Researcher: How can a small helical binder cover a surface where greasy side chains lie among charged ones, without stranding the charges away from water? The target is an EthD family reductase from Actinomycetes.

Target sequence: MVRFLVVYETPTDPAAFDEHYRQVHIPLAKKLPGLRRYTVSRDVAALRGEPFYLVAELDWDDMDALRAAFASPEGQATARDIAELVPDGGIRSMIFELNDA

Starting binder: SKSFKEYIREETGIEDEGKLQALDNFNEAAKEFFSKSKDLKKILSQLRIVASFLIFADNIDPNNKEVLIQMEKIIDKQIKLHQ

In silico complex, binder last:
Amino acid sequence: MVRFLVVYETPTDPAAFDEHYRQVHIPLAKKLPGLRRYTVSRDVAALRGEPFYLVAELDWDDMDALRAAFASPEGQATARDIAELVPDGGIRSMIFELNDA
Amino acid sequence: SKSFKEYIREETGIEDEGKLQALDNFNEAAKEFFSKSKDLKKILSQLRIVASFLIFADNIDPNNKEVLIQMEKIIDKQIKLHQ
Repeated sequence: MVRFLVVYETPTDPAAFDEHYRQVHIPLAKKLPGLRRYTVSRDVAALRGEPFYLVAELDWDDMDALRAAFASPEGQATARDIAELVPDGGIRSMIFELNDA
Repeated sequence: SKSFKEYIREETGIEDEGKLQALDNFNEAAKEFFSKSKDLKKILSQLRIVASFLIFADNIDPNNKEVLIQMEKIIDKQIKLHQ
């Protein structure tokens, strides 16, 4: 299992971000091939410092499945929509394998 | 029309299909973003995000000079077209 983690900083216009994310971004991302799970944070609390505004987690079976999803037309549309969501770069993203502790 | 990938292969000698596909997709994203905005700073930030996805998707070395040079040329062409 591999996870794509996306964290968003507080957007310039939170209401516009929320509306676009819910109405446009989520439906696009749900079409990603091989997607096993997609969760979006609710009410992020920081124990220290500034909280991230929104945390998204998306899971695939393995790295090959994730790369194939990113290379697909659906992956390209999703990546372009992320870029439109955060035109000033308020995003951090990472990919990692999941292992039980 | 004649494919962008055929143009890049002929001009640069890049044969790797992953690199060619990433460059083709980057070219299409650049055309889209430059058609929607005149804010160069925002366009470049958006393209940096897209490049990261494409480089990962096609398993390209993030420091690959061939691909980075071609991405810069794609951006330069769009800047000149929209001056």

Modeller: It has to pair nonpolar surfaces and leave polar groups a partner or access to solvent. Every structure and binding change here is computed, not measured. Replacements are made in the binder, on the parent sequence, meaning the best so far.

Researcher: Weaker or stronger: glutamine in place of Asn25, with isoleucine in place of Phe53?

Modeller: Much weaker, by prediction. Asn25 rests against target Gln76, while Phe53, on the binder's third helix, nestles among target Phe4, Phe70, Ala79 and Ile82. The variant has no reliable placement. Losing the ring is a plausible cause, but the replacements are not separated.

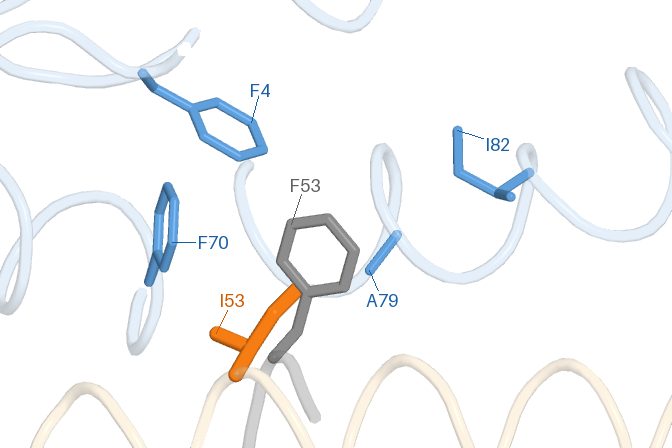
Isoleucine replaces Phe53 near target Phe4, Phe70, Ala79 and Ile82, with the old side chain gray, the new one orange and target residues blue. The close-ups each come from a single predicted structure, whose polar contacts are dashed; the description keeps to bonds found in a majority of the models.

Researcher: With leucine in place of Phe53 and tryptophan in place of Phe56, is binding worse than the parent's?

Modeller: Yes, predicted to be far worse, with no dependable arrangement. In the parent, Phe56 lies against target Met63, Leu66, Arg67, Phe70 and Ile95, and makes a backbone hydrogen bond to Arg67. Tryptophan might crowd that site, but leucine could explain the loss by itself.

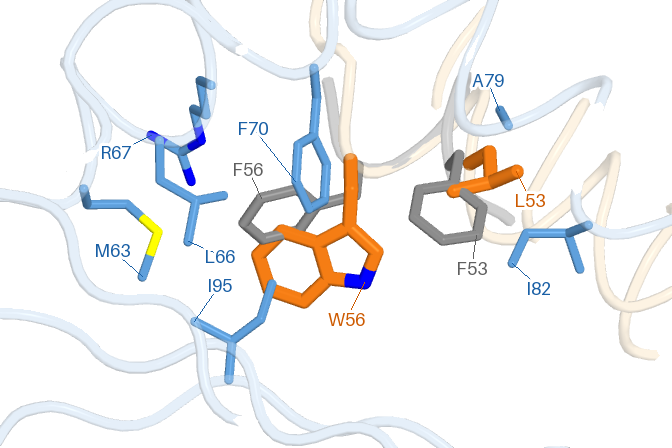
Tryptophan replaces Phe56 and leucine replaces Phe53, near target Met63, Arg67, Phe70 and Ile82.

Researcher: Rate phenylalanine in place of Glu28, with aspartate in place of Phe56.

Modeller: The pair hurts predicted binding badly, leaving the docking uncertain. Glu28, on the second helix, only grazes target Arg80, so I suspect the charge placed in Phe56's largely nonpolar site.

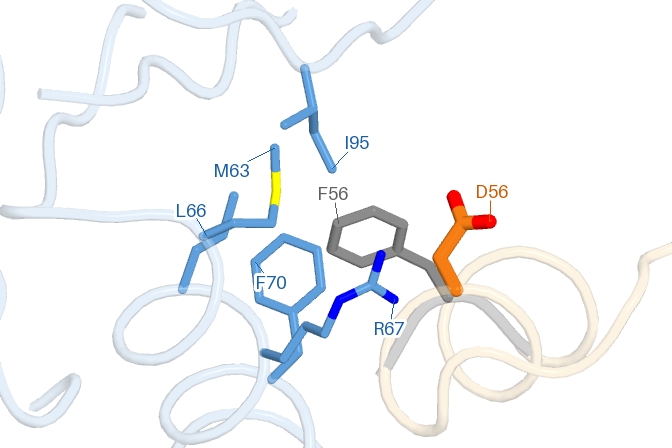
Aspartate replaces Phe56 near target Met63, Leu66 and Phe70, with the variant overlaid on the parent's pose.

Researcher: Does aspartate in place of Glu28, with glutamine in place of Phe56, raise binding?

Modeller: No, it lowers predicted binding sharply, and no convincing complex emerges. Position 28 keeps its charge, which points toward position 56, where even a neutral amide may be a poor substitute for the ring.

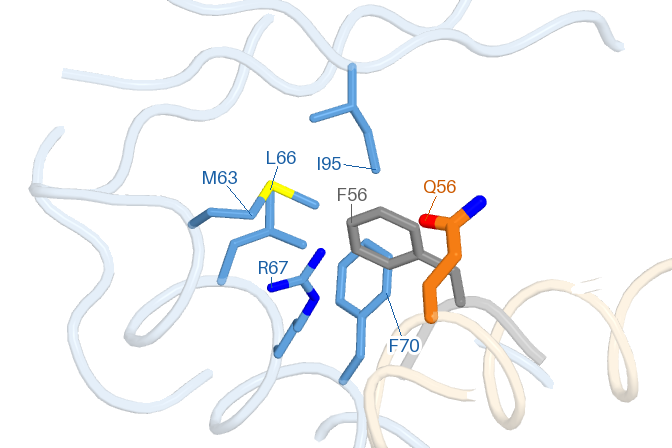
Glutamine replaces Phe56 near target Met63, Leu66, Arg67, Phe70 and Ile95.

Researcher: True or false: with just leucine in place of Phe53, the binder falls short of the parent.

Modeller: True, it is expected to bind far less well, and its position is unresolved. This isolates Phe53. Leucine is greasy too, so the pocket apparently needs the ring's size and flat shape.

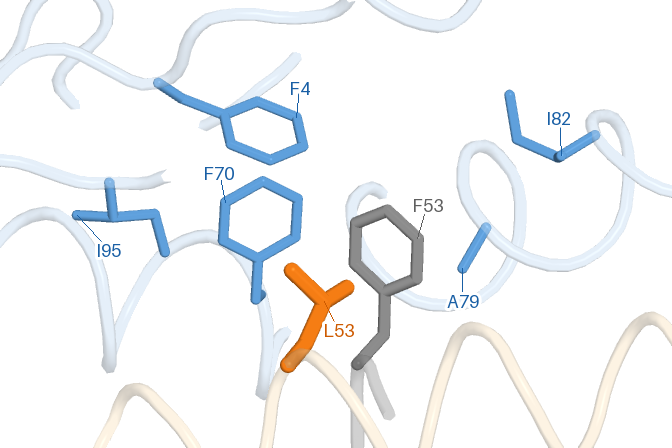
Leucine replaces Phe53 near target Phe4, Phe70, Ala79 and Ile82.

Researcher: Does alanine in place of Leu54 disrupt association?

Modeller: No, predicted association improves. Leu54, on the third helix, has no stable contact, and alanine just brushes target Gln76. However, binder Asn25 now hydrogen-bonds to Gln76, and binder Ala29 meets target Arg80. Less bulk may let the second helix settle closer. This design becomes the parent.

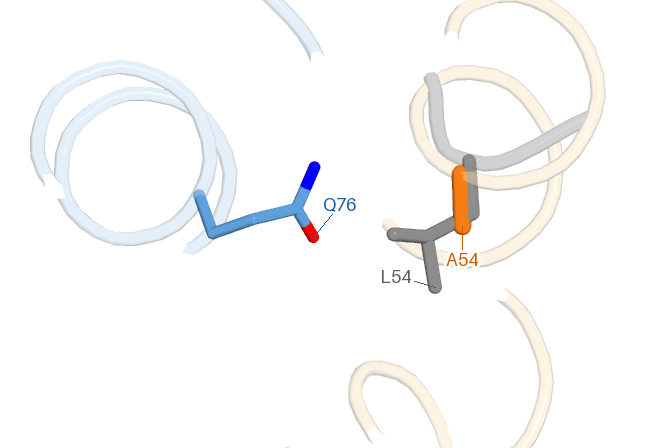
Alanine replaces Leu54 near target Gln76.

Researcher: Weaker or stronger with tyrosine in place of Asp58?

Modeller: Stronger in the model. Aspartate has no lasting partner at this end of the third helix. Tyrosine lies against target Ala71 and hydrogen-bonds to its backbone, which likely explains the gain. It joins Ala54 in the parent.

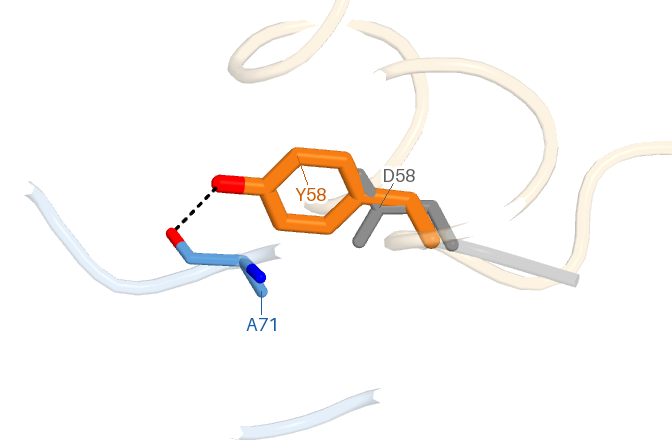
Tyrosine replaces Asp58 near target Ala71.

Researcher: Is the design with asparagine in place of Gln46 and methionine in place of Phe53 a worse binder?

Modeller: Yes, far worse as computed, and the binder shifts. The shorter Asn46 still touches target Ala83 but loses the hydrogen bond to its backbone and the contact with target Pro87. Met53 reaches target Phe70 and Ala79, but not Phe4 or Ile82. Either replacement could contribute.

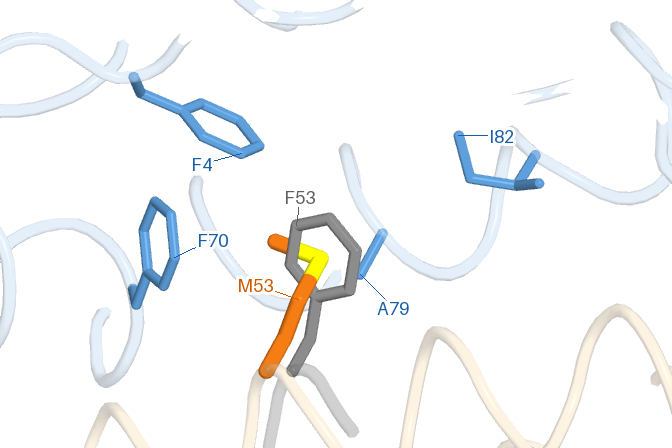
Methionine replaces Phe53 near target Phe4, Phe70, Ala79 and Ile82.

Researcher: Does aspartate in place of Glu32 help or hurt?

Modeller: It is predicted to be about neutral. This second-helix position loses its salt bridge to target Arg80 and stays near the like charge of target Glu84. The bridge seems to add little, perhaps because water competes for both partners. The parent keeps Glu32.

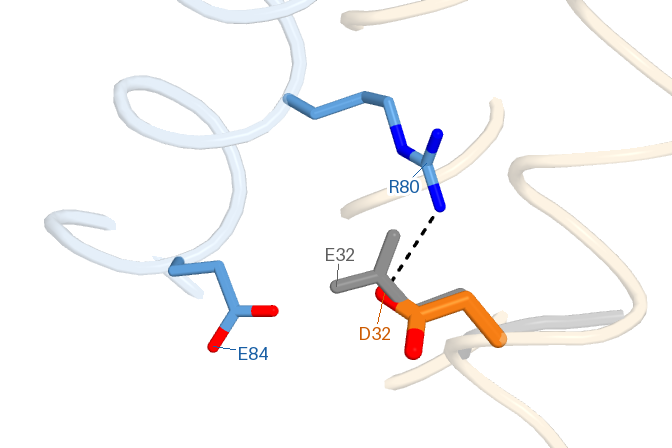
Aspartate replaces Glu32 near target Arg80 and Glu84.

Researcher: Say whether methionine in place of Ile49 raises binding.

Modeller: It doesn't; predicted binding is essentially flat. Both side chains reach from the third helix to target Ala83, and methionine adds target Val86. Either nonpolar shape seems adequate, and Ile49 stays.

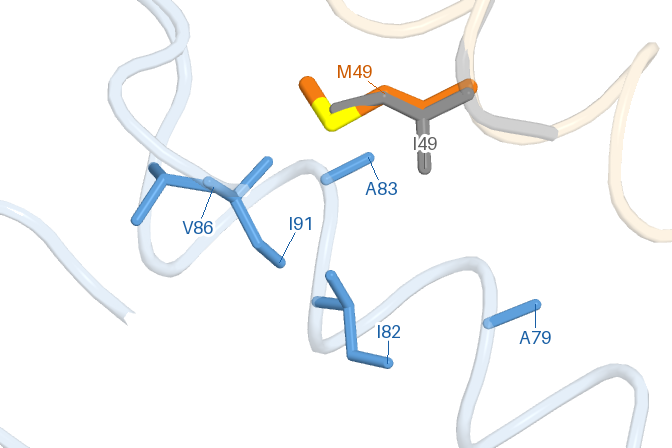
Methionine replaces Ile49 near target Ile82, Ala83 and Val86.

Researcher: True or false: isoleucine in place of Lys36 weakens binding.

Modeller: True, according to the prediction. Lys36, on the second helix, forms a salt bridge with target Glu84, whereas isoleucine finds no steady partner. The positive charge may also offset the repulsion between Glu84 and binder Glu32.

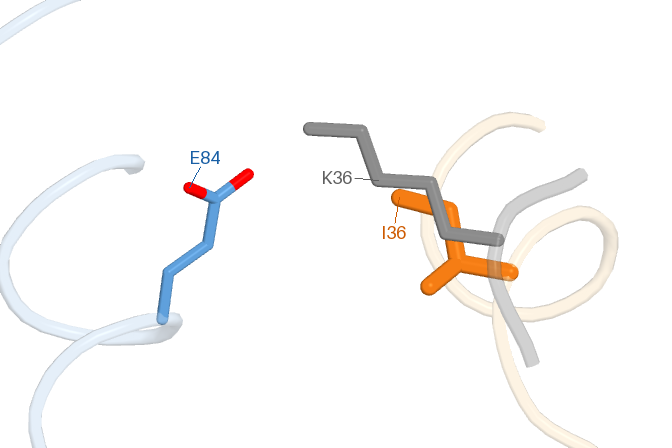
Isoleucine replaces Lys36 near target Glu84.

Researcher: Does tyrosine in place of Gln46 disrupt association?

Modeller: Yes, modelled association weakens. Tyrosine keeps contact with target Ala83 and Pro87 and adds Val86, but gives up the hydrogen bond to Ala83's backbone. Binder Val50 also parts from target Arg80. The extra packing apparently cannot repay those losses.

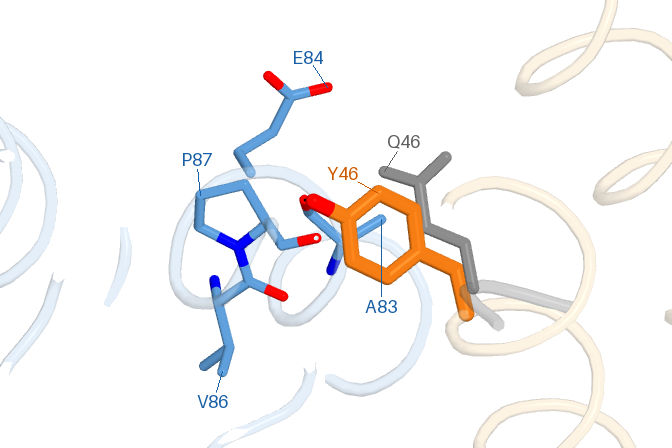
Tyrosine replaces Gln46 near target Ala83, Val86 and Pro87.

Researcher: Weaker or stronger with alanine in place of both Phe33 and Lys42?

Modeller: Weaker, the model predicts. Phe33, on the second helix, covers target Arg80 and Ala83, and Lys42, on the third, leans on target Pro87. Neither alanine holds a contact, and binder Gln46 loses its hydrogen bond. The long side chains may brace this edge, though their shares are unknown.

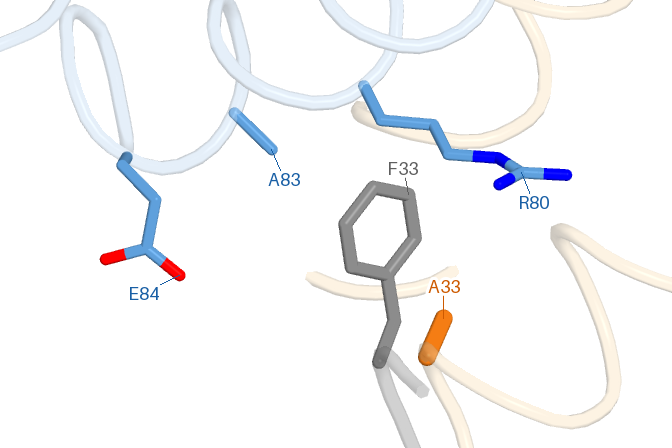
Alanine replaces Phe33 near target Arg80, Ala83 and Glu84.

Researcher: Is binding worse with alanine in place of Phe53?

Modeller: Yes, the predicted loss is large, with no trustworthy docking. A methyl group presumably leaves the ring's pocket mostly empty, consistent with the leucine result.

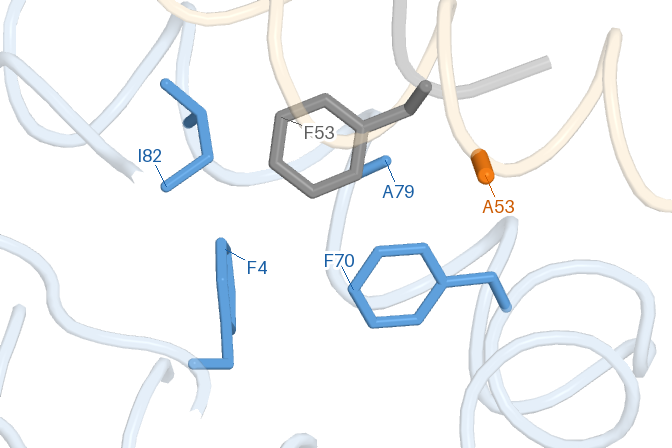
Alanine replaces Phe53 near target Phe4, Phe70, Ala79 and Ile82.

Researcher: Rate aspartate in place of Ser52, with lysine in place of Ile69.

Modeller: Together they help predicted binding, and both enter the parent. Neither position, on the third and fourth helices respectively, steadily touches the target before or after. Binder Gln46 actually loses contact with target Pro87, and binder Ile49 with target Ala83. The contacts don't explain this gain, and neither replacement can be credited alone.

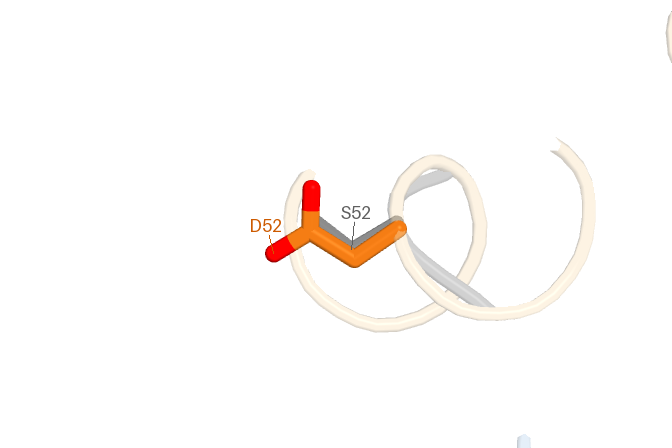
Aspartate replaces Ser52, with no target residue near enough to draw.

Researcher: Does tyrosine in place of Phe53, with aspartate in place of Phe56, raise binding?

Modeller: No, predicted binding drops steeply and the placement becomes unreliable. Tyrosine keeps a ring but brings a hydroxyl into a greasy pocket, while aspartate again puts charge in a mostly nonpolar site. The pair cannot show whether tyrosine alone is tolerated.

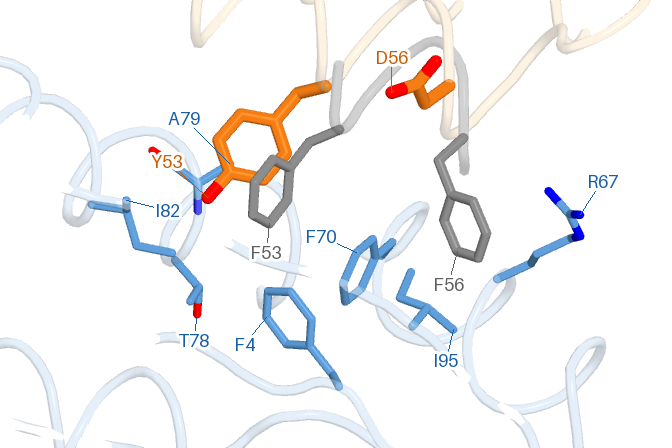
Aspartate replaces Phe56 and tyrosine replaces Phe53 near target Phe4, Arg67, Phe70 and Ile82, with the variant overlaid on the parent's pose.

Researcher: Which design is best overall?

Modeller: The one carrying Asp52, Ala54, Tyr58 and Lys69. It is predicted to bind far better than the starting binder, with a confidently modelled interface.

Its sequence: SKSFKEYIREETGIEDEGKLQALDNFNEAAKEFFSKSKDLKKILSQLRIVADFAIFAYNIDPNNKEVLKQMEKIIDKQIKLHQ

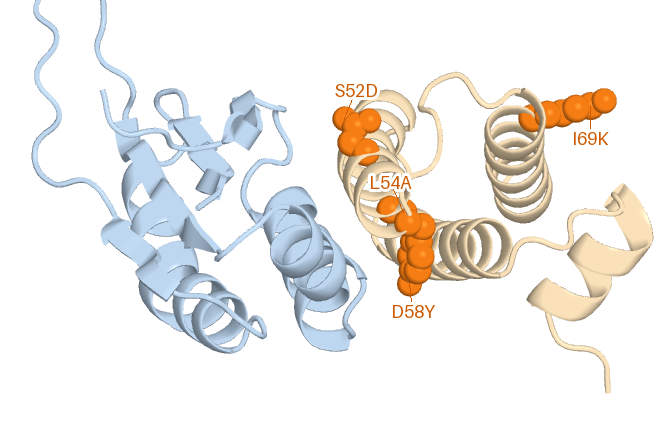
The whole final complex, with the target pale blue, the binder pale orange and side chains that differ from the start as orange spheres.

Researcher: What does this target want from a binder?

Modeller: The predictions favor phenylalanines at binder positions 53 and 56, on either side of target Phe70. The case is firmest for Phe53, since position 56 never changes alone. Around them, they favor a small residue at 54, tyrosine at 58 and glutamine at 46, the last two hydrogen-bonding to the target's backbone. Asp52 and Lys69 are favored as a pair, for unclear reasons.

They also favor keeping Phe33 and Lys42, judged together, and Lys36, although its salt bridge is not evident in the final complex. Position 49 accepts isoleucine or methionine, and position 32 either acidic residue. They argue against shrinking Phe53, putting polar groups at 56, or trading Gln46's hydrogen bond for bulk.